Researcher: Which surface does the binder cover on our target, tRNA 2-thiouridine synthesizing protein B from Vibrio cincinnatiensis?

Target sequence: MLHIVKKLEQLTWLPRYLQGDDTLLLVEQAVYACKASSPYYRYLPSDCAIYALQEDLAARGWLEVCADQVQIINTAAFVKMTVSIGKSIGW

Starting minibinder: SSGLSSEEIKEKKVEIFLKIVAIIKKMSKDPDSPKNKKLIKEFKEYADELLKLGMSKKKTVNILNHYLDVWGSDEAKEMLKDIVEEIAQ

In silico complex, binder last:
């Protein structure tokens, strides 16, 4: 399942509901979790695919600070992902 | 179309959703633009085209609501609300 996270506070509870093949996409303010020194970084699951939206990182000047576990994707790749996923798109 | 492969249909859906994202962004940048009437009509036409390509109503609404959450201002959401509700029927 694809989980789109818009707010940092969602990271405090969302990982309880993740399964091993789930994907996490960080957008808007939630991209602040992608830096290893961020207080919210520790909530990122270690065994899920984690993406961050490029335009949101760029808008915040955070493109070069993402930890290795977070993959940067652009808008076209995000749209393609939402079309390709047969599972529900969650919060 | 009867001649399109599964992959070609998927690519067409992606192209249409990218046009929808562009509409949401344009309306969000300028909520008072006189062009917004035309953009609302285009949004509906693109959504109808997705359904004709075999998108389920449930999945289409789910994706559109997420795109509105990611890129839509409150004004853009309000302007497009009736169309999204119509698809969901």
């Amino acid at each position: 399942m694809l989980h789109i996270v818009k707010k940092l506070e969602q990271l405090t509870w969302l990982p309880r509901y993740l399964q091993g093949d789930d994907t996490l996409l960080l957008v808007e303010q939630a991209v602040y979790a992608c830096k290893a020194s961020s207080p919210y970084y520790r909530y990122l699951p270690s065994d899920c695919a984690i993406y961050a939206l490029q335009e949101d990182l760029a808008a915040r000047g955070w493109l070069e600070v993402c930890a290795d576990q977070v993959q940067i994707i652009n808008t076209a790749a995000f749209v393609k992902m939402t079309v390709s996923i047969g599972k529900s798109i969650g919060w | 179309s009867s001649g399109l492969s599964s992959e070609e249909i998927k690519e067409k859906k992606v192209e249409i959703f990218l046009k929808i994202v562009a509409i949401i962004k344009k309306m969000s940048k300028d909520p008072d633009s006189p062009k917004n009437k035309k953009l609302i009509k285009e949004f509906k036409e693109y959504a109808d085209e997705l359904l004709k390509l075999g998108m389920s109503k449930k999945k289409t609404v789910n994706i559109l609501n997420h795109y509105l959450d990611v890129w839509g201002s409150d004004e853009a959401k309000e302007m497009l609300k009736d169309i999204v509700e119509e698809i969901a029927q």

Modeller: A largely hydrophobic patch around the target helix carrying F78, V79, T82 and V83, with neighbouring strands and the C-terminal tail. Binder helices 1 and 3 lie across it. Every structure and binding outcome here comes from computation, not experiment.

Researcher: The first trial changes the binder with F17->L, I63->K and W71->S. What happens?

Modeller: The predicted effect is negative. Binder W71 rests against target L53, E55, T75 and F78 and hydrogen-bonds to E55, whereas serine only grazes T75. L17 shifts from target V83 to V79, and K63 adds a bond to the target's T82 backbone. Losing the large ring is a plausible cause, though not an isolated one.

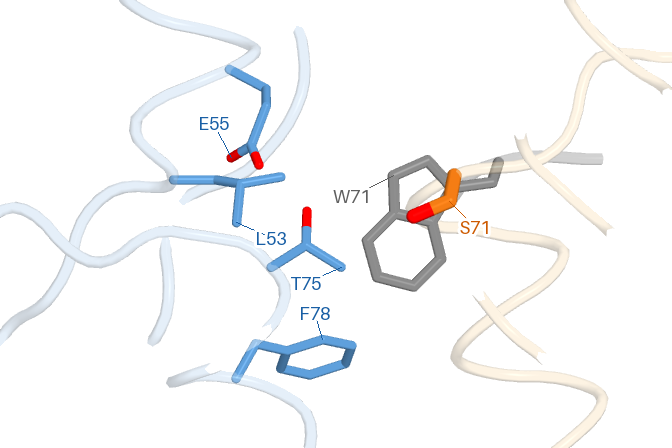
W71->S beside target L53, E55, T75 and F78, with the old side chain gray, the new one orange and target residues blue. Throughout, dashed lines are the polar contacts of just the one model drawn; a bond that most other predictions lack is treated as absent in the text.

Researcher: What about K10->S, L18->A and I63->F?

Modeller: That design is far less likely to bind, by the model, and has no reliable pose to inspect. Alanine may leave a gap where binder L18 meets target A76 and V79, or phenylalanine may crowd target T82.

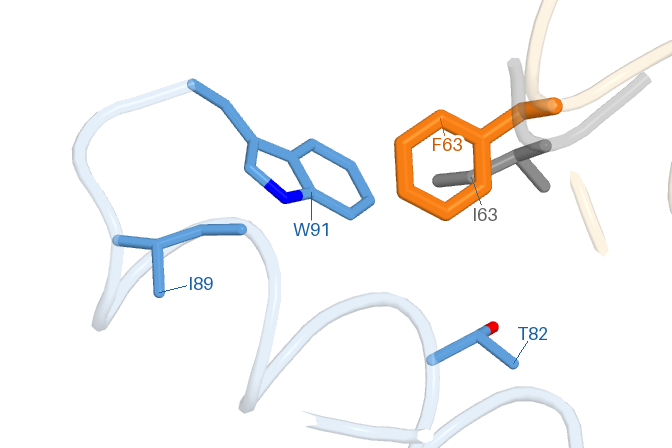
I63->F with target T82, I89 and W91.

Researcher: And H66->Q, D69->H and W71->Y?

Modeller: This outperforms the start in silico and becomes the current lead. Binder Y71 keeps a ring against target L53, E55 and F78, now hydrogen-bonding to T75. Where D69 hardly reaches the target, H69 lies against K6 and G90 and bonds to K6 through its backbone. Q66 retains the bond to the target's G90 backbone. The fuller contact at 69 may help, but the three share the credit.

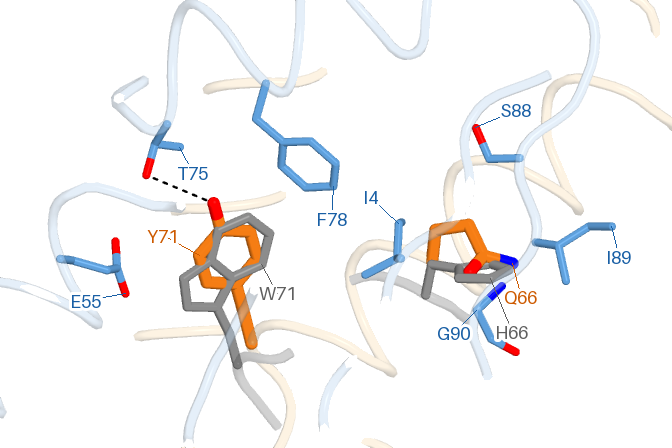
W71->Y and H66->Q among target I4, E55, T75, F78, S88, I89 and G90.

Researcher: From there, how do L18->F, K25->D and I63->H fare?

Modeller: They are predicted to destabilize the complex severely, leaving no trustworthy pose. Binder K25 forms a salt bridge with target E55, so aspartate would put like charges together. The new rings might also fit poorly where L18 meets target T75, A76 and V79, and I63 meets T82.

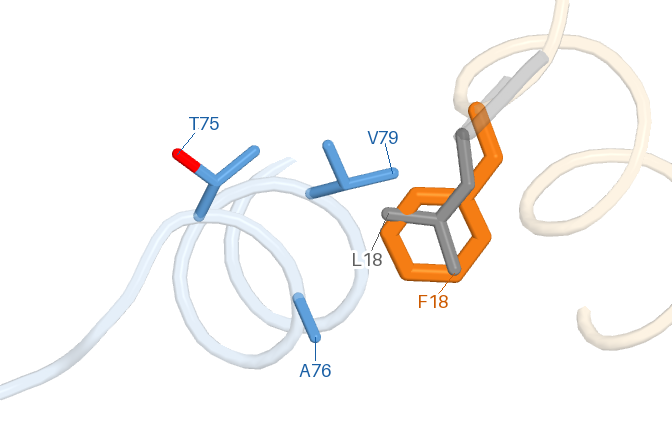
L18->F near target T75, A76 and V79.

Researcher: What comes of S2->P, L50->V and K58->E?

Modeller: The predicted effect is positive, and all three carry forward into the current lead. None of these positions touches the target steadily before or after, so contacts don't explain the gain.

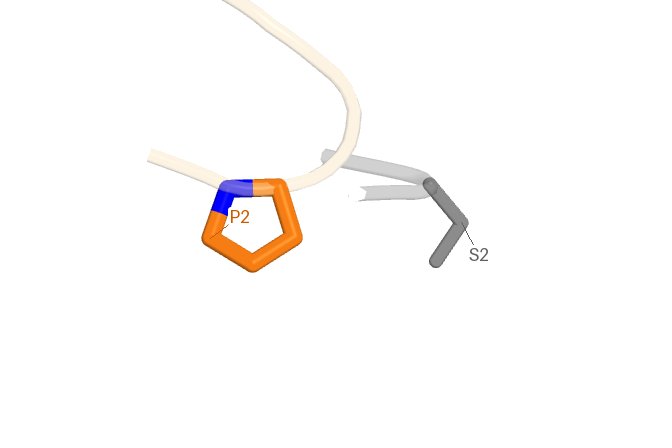
S2->P, with the old binder laid onto the new pose and no target residue close enough to draw.

Researcher: Suppose we make K25->R, I63->M and Q66->H.

Modeller: That underperforms the current lead badly in silico. Arginine keeps the positive charge but loses the salt bridge to target E55. H66 bonds to target S88 instead of G90. M63 reaches target V83 as well as T82, while binder Y67 stops packing against T82, so the longer chain may disturb its neighbour.

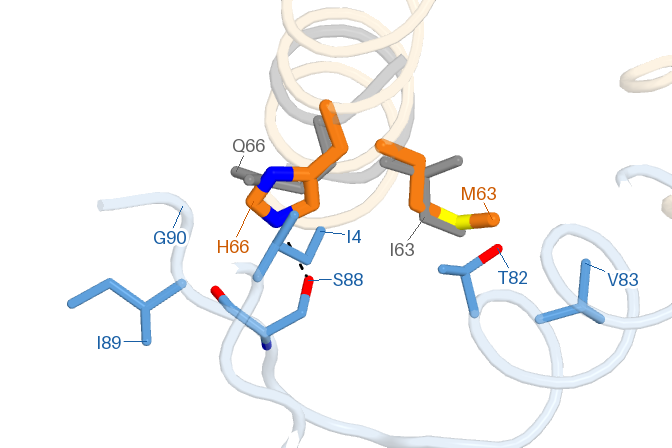
Q66->H and I63->M with target I4, T82, V83, S88, I89 and G90.

Researcher: And Q66->N alone?

Modeller: The predicted effect is neutral, so the current lead stands. The shorter amide gives up target I89, keeps I4, S88 and the G90 backbone bond, and adds a bond to the S88 backbone. These differences may cancel.

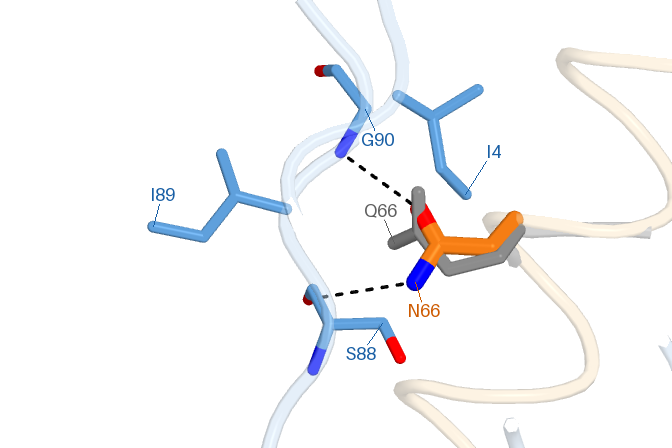
Q66->N beside target I4, S88, I89 and G90.

Researcher: What does K59->L do?

Modeller: It leaves the design about as likely to bind, by the model, and isn't kept. Lysine touches target V83 and bonds to its backbone, while leucine settles against G86. That bond appears dispensable.

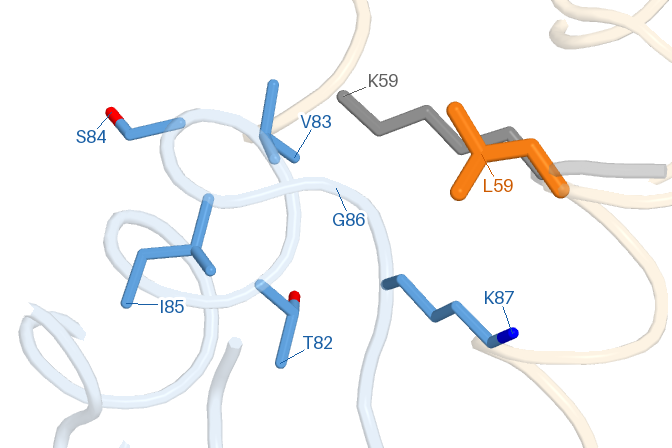
K59->L along target T82, V83, S84, I85, G86 and K87.

Researcher: How about N62->L, I63->L and K77->N?

Modeller: Together they are predicted to destabilize the complex. Leucine at 62 cannot make asparagine's side-chain bond to the target's S88 backbone, and binder Q66 loses its bond to G90. L63 adds target V83, but binder Y67 again stops packing on T82. Removing binder K77's positive charge from beside target K6 seems sensible, yet any benefit is outweighed.

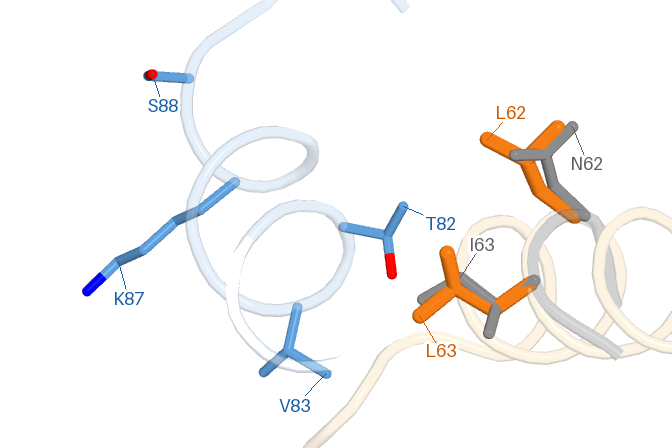
I63->L and N62->L near target T82, V83, K87 and S88.

Researcher: Next, V14->T, K59->R and Y71->F?

Modeller: This is less likely to bind than the current lead, by the model. Binder V14 touches target V79, K80 and V83, but the more polar threonine keeps only K80. F71 stays against target L53 and F78, without a hydroxyl to bond to T75. R59 gains a bond to the target's I85 backbone, apparently too little to compensate.

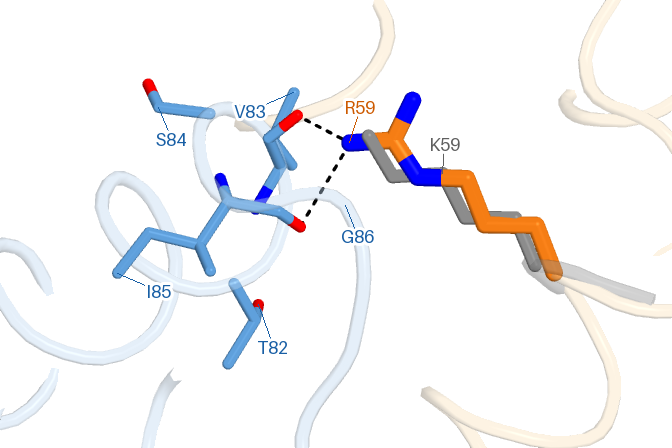
K59->R with target T82, V83, S84, I85 and G86.

Researcher: And K59->R with V14->G and K25->Y?

Modeller: The combination underperforms in silico. R59 bonds to the target's V83 and I85 backbone as before, but glycine only brushes V79 and V83, and Y25 abandons the E55 salt bridge. Glycine also tends to weaken helices. Both trials altering binder V14 thin its hydrophobic contact, which may contribute.

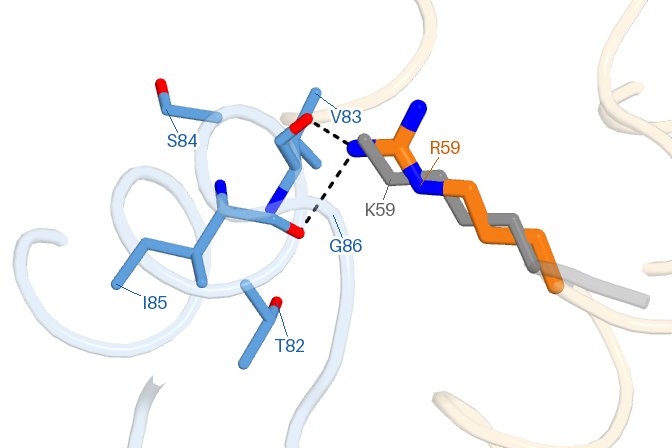
K59->R beside target T82, V83, S84, I85 and G86.

Researcher: What if K10->E is the only change?

Modeller: It is predicted neither to stabilize nor to destabilize the complex appreciably, and the current lead stays. A hydrogen bond to target S84 gives way to contact with V83. Charge here seems to matter little.

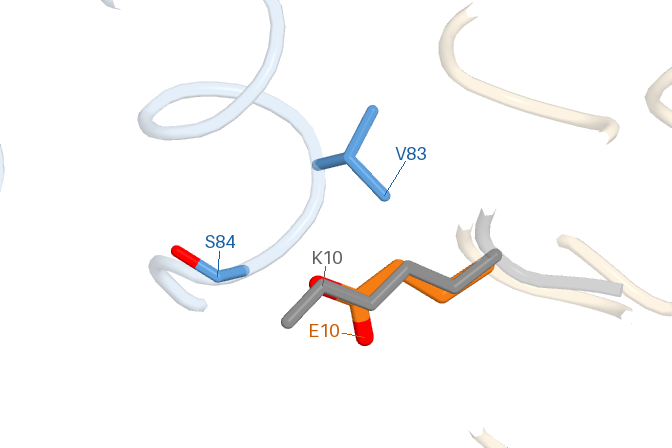
K10->E near target V83 and S84.

Researcher: How do K25->N, M55->I and H69->Y compare?

Modeller: They perform about level with the current lead in silico and aren't adopted. N25 loses the bridge to target E55, and I55 loses methionine's faint touch on V83. Y69 keeps histidine's contacts and extends to target I4 and W91, bonding to the W91 backbone. That may offset the loss, or the bridge may matter only modestly.

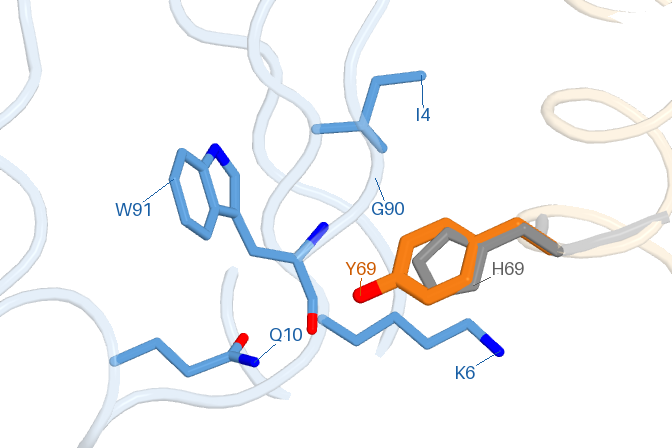
H69->Y among target I4, K6, Q10, G90 and W91.

Researcher: What about K10->E, M55->R and Y71->F?

Modeller: Here the predicted effect is negative. F71 again lacks the bond to target T75, R55 only skims the target, and binder K59 lets go of V83. Since K10->E is neutral alone, suspicion falls on the other two. Both designs with F71 do worse, suggesting the hydroxyl helps, though neither isolates it.

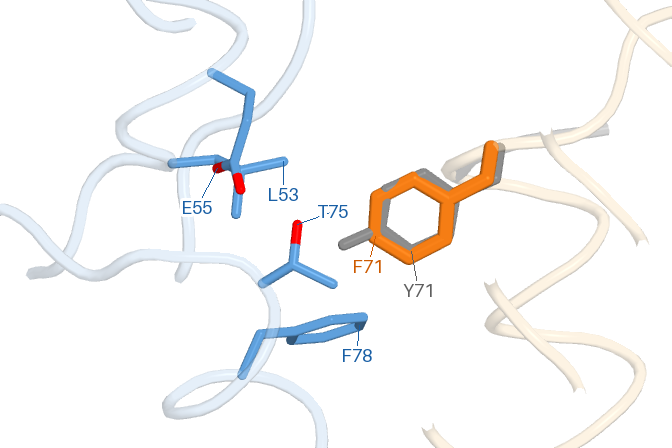
Y71->F with target L53, E55, T75 and F78.

Researcher: And Y67->K by itself?

Modeller: That change is predicted to destabilize the complex. Like tyrosine, lysine touches target F78, V79 and T82 and hydrogen-bonds to T82. However, binder I63 loses T82, and binder Q66 and H69 lose their hold on G90. A flexible, charged chain probably fills this hydrophobic site less well than a broad ring, even with the same partners.

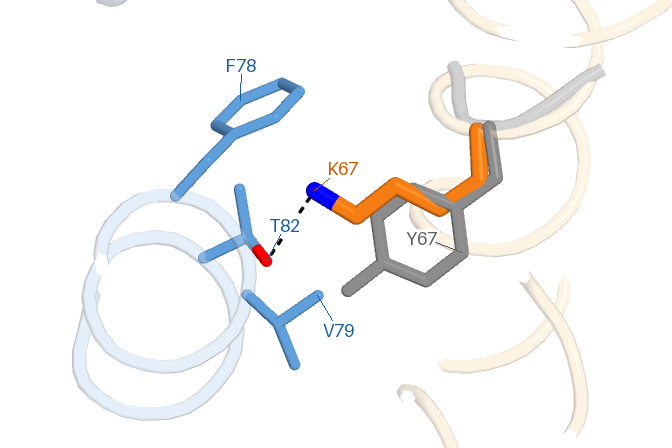
Y67->K against target F78, V79 and T82.

Researcher: What does Q66->A give?

Modeller: A design more likely to bind, by the model, which becomes the current lead. Alanine gives up target I4, S88 and the G90 backbone bond, and sits against I89 and W91. Binder N62 moves its bond from the target's S88 backbone to that of I89, and also packs against I89. Since asparagine at 66 brings no gain, a really small, nonpolar side chain may be what lets the target's tail settle.

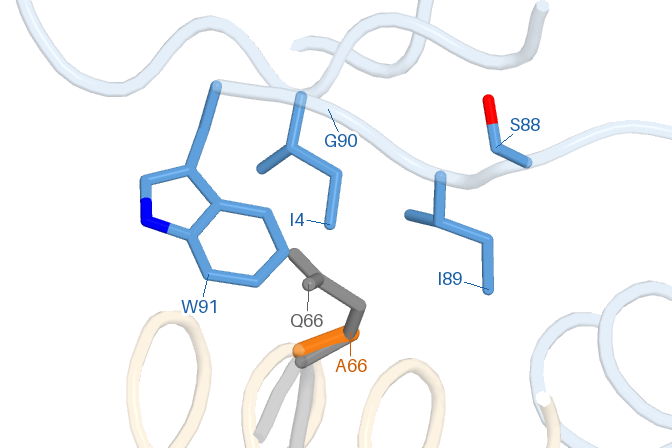
Q66->A with target I4, S88, I89, G90 and W91.

Researcher: Which design is best overall?

Modeller: That one, which far outperforms the start in silico and has a confidently predicted interface. It carries S2->P, L50->V, K58->E, H66->A, D69->H and W71->Y.

Final sequence: SPGLSSEEIKEKKVEIFLKIVAIIKKMSKDPDSPKNKKLIKEFKEYADEVLKLGMSKEKTVNILNAYLHVYGSDEAKEMLKDIVEEIAQ

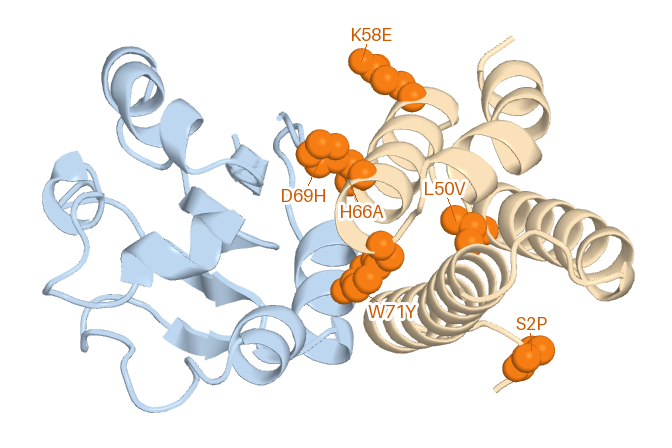
The whole final complex, with the target pale blue, the binder pale orange and side chains that differ from the start as orange spheres.

Researcher: So what does this target want from a binder?

Modeller: The predictions favor hydrophobic cover for its helix, from binder V14, F17, L18 and I63, with tyrosines at 67 and 71 supplying both rings and hydrogen bonds, to target T82 and T75 respectively. Toward the target's tail they favor alanine at binder 66, asparagine at 62 to meet the backbone, and histidine or possibly tyrosine at 69. Binder K25 complements target E55 but may be replaceable, and binder positions 10 and 59 look tolerant.

The clearest thing to avoid is lysine at 67. The predictions also discourage shrinking V14, resizing L18, replacing I63, putting an acid opposite target E55, or removing the ring or hydroxyl at 71, though those warnings all rest on combined changes.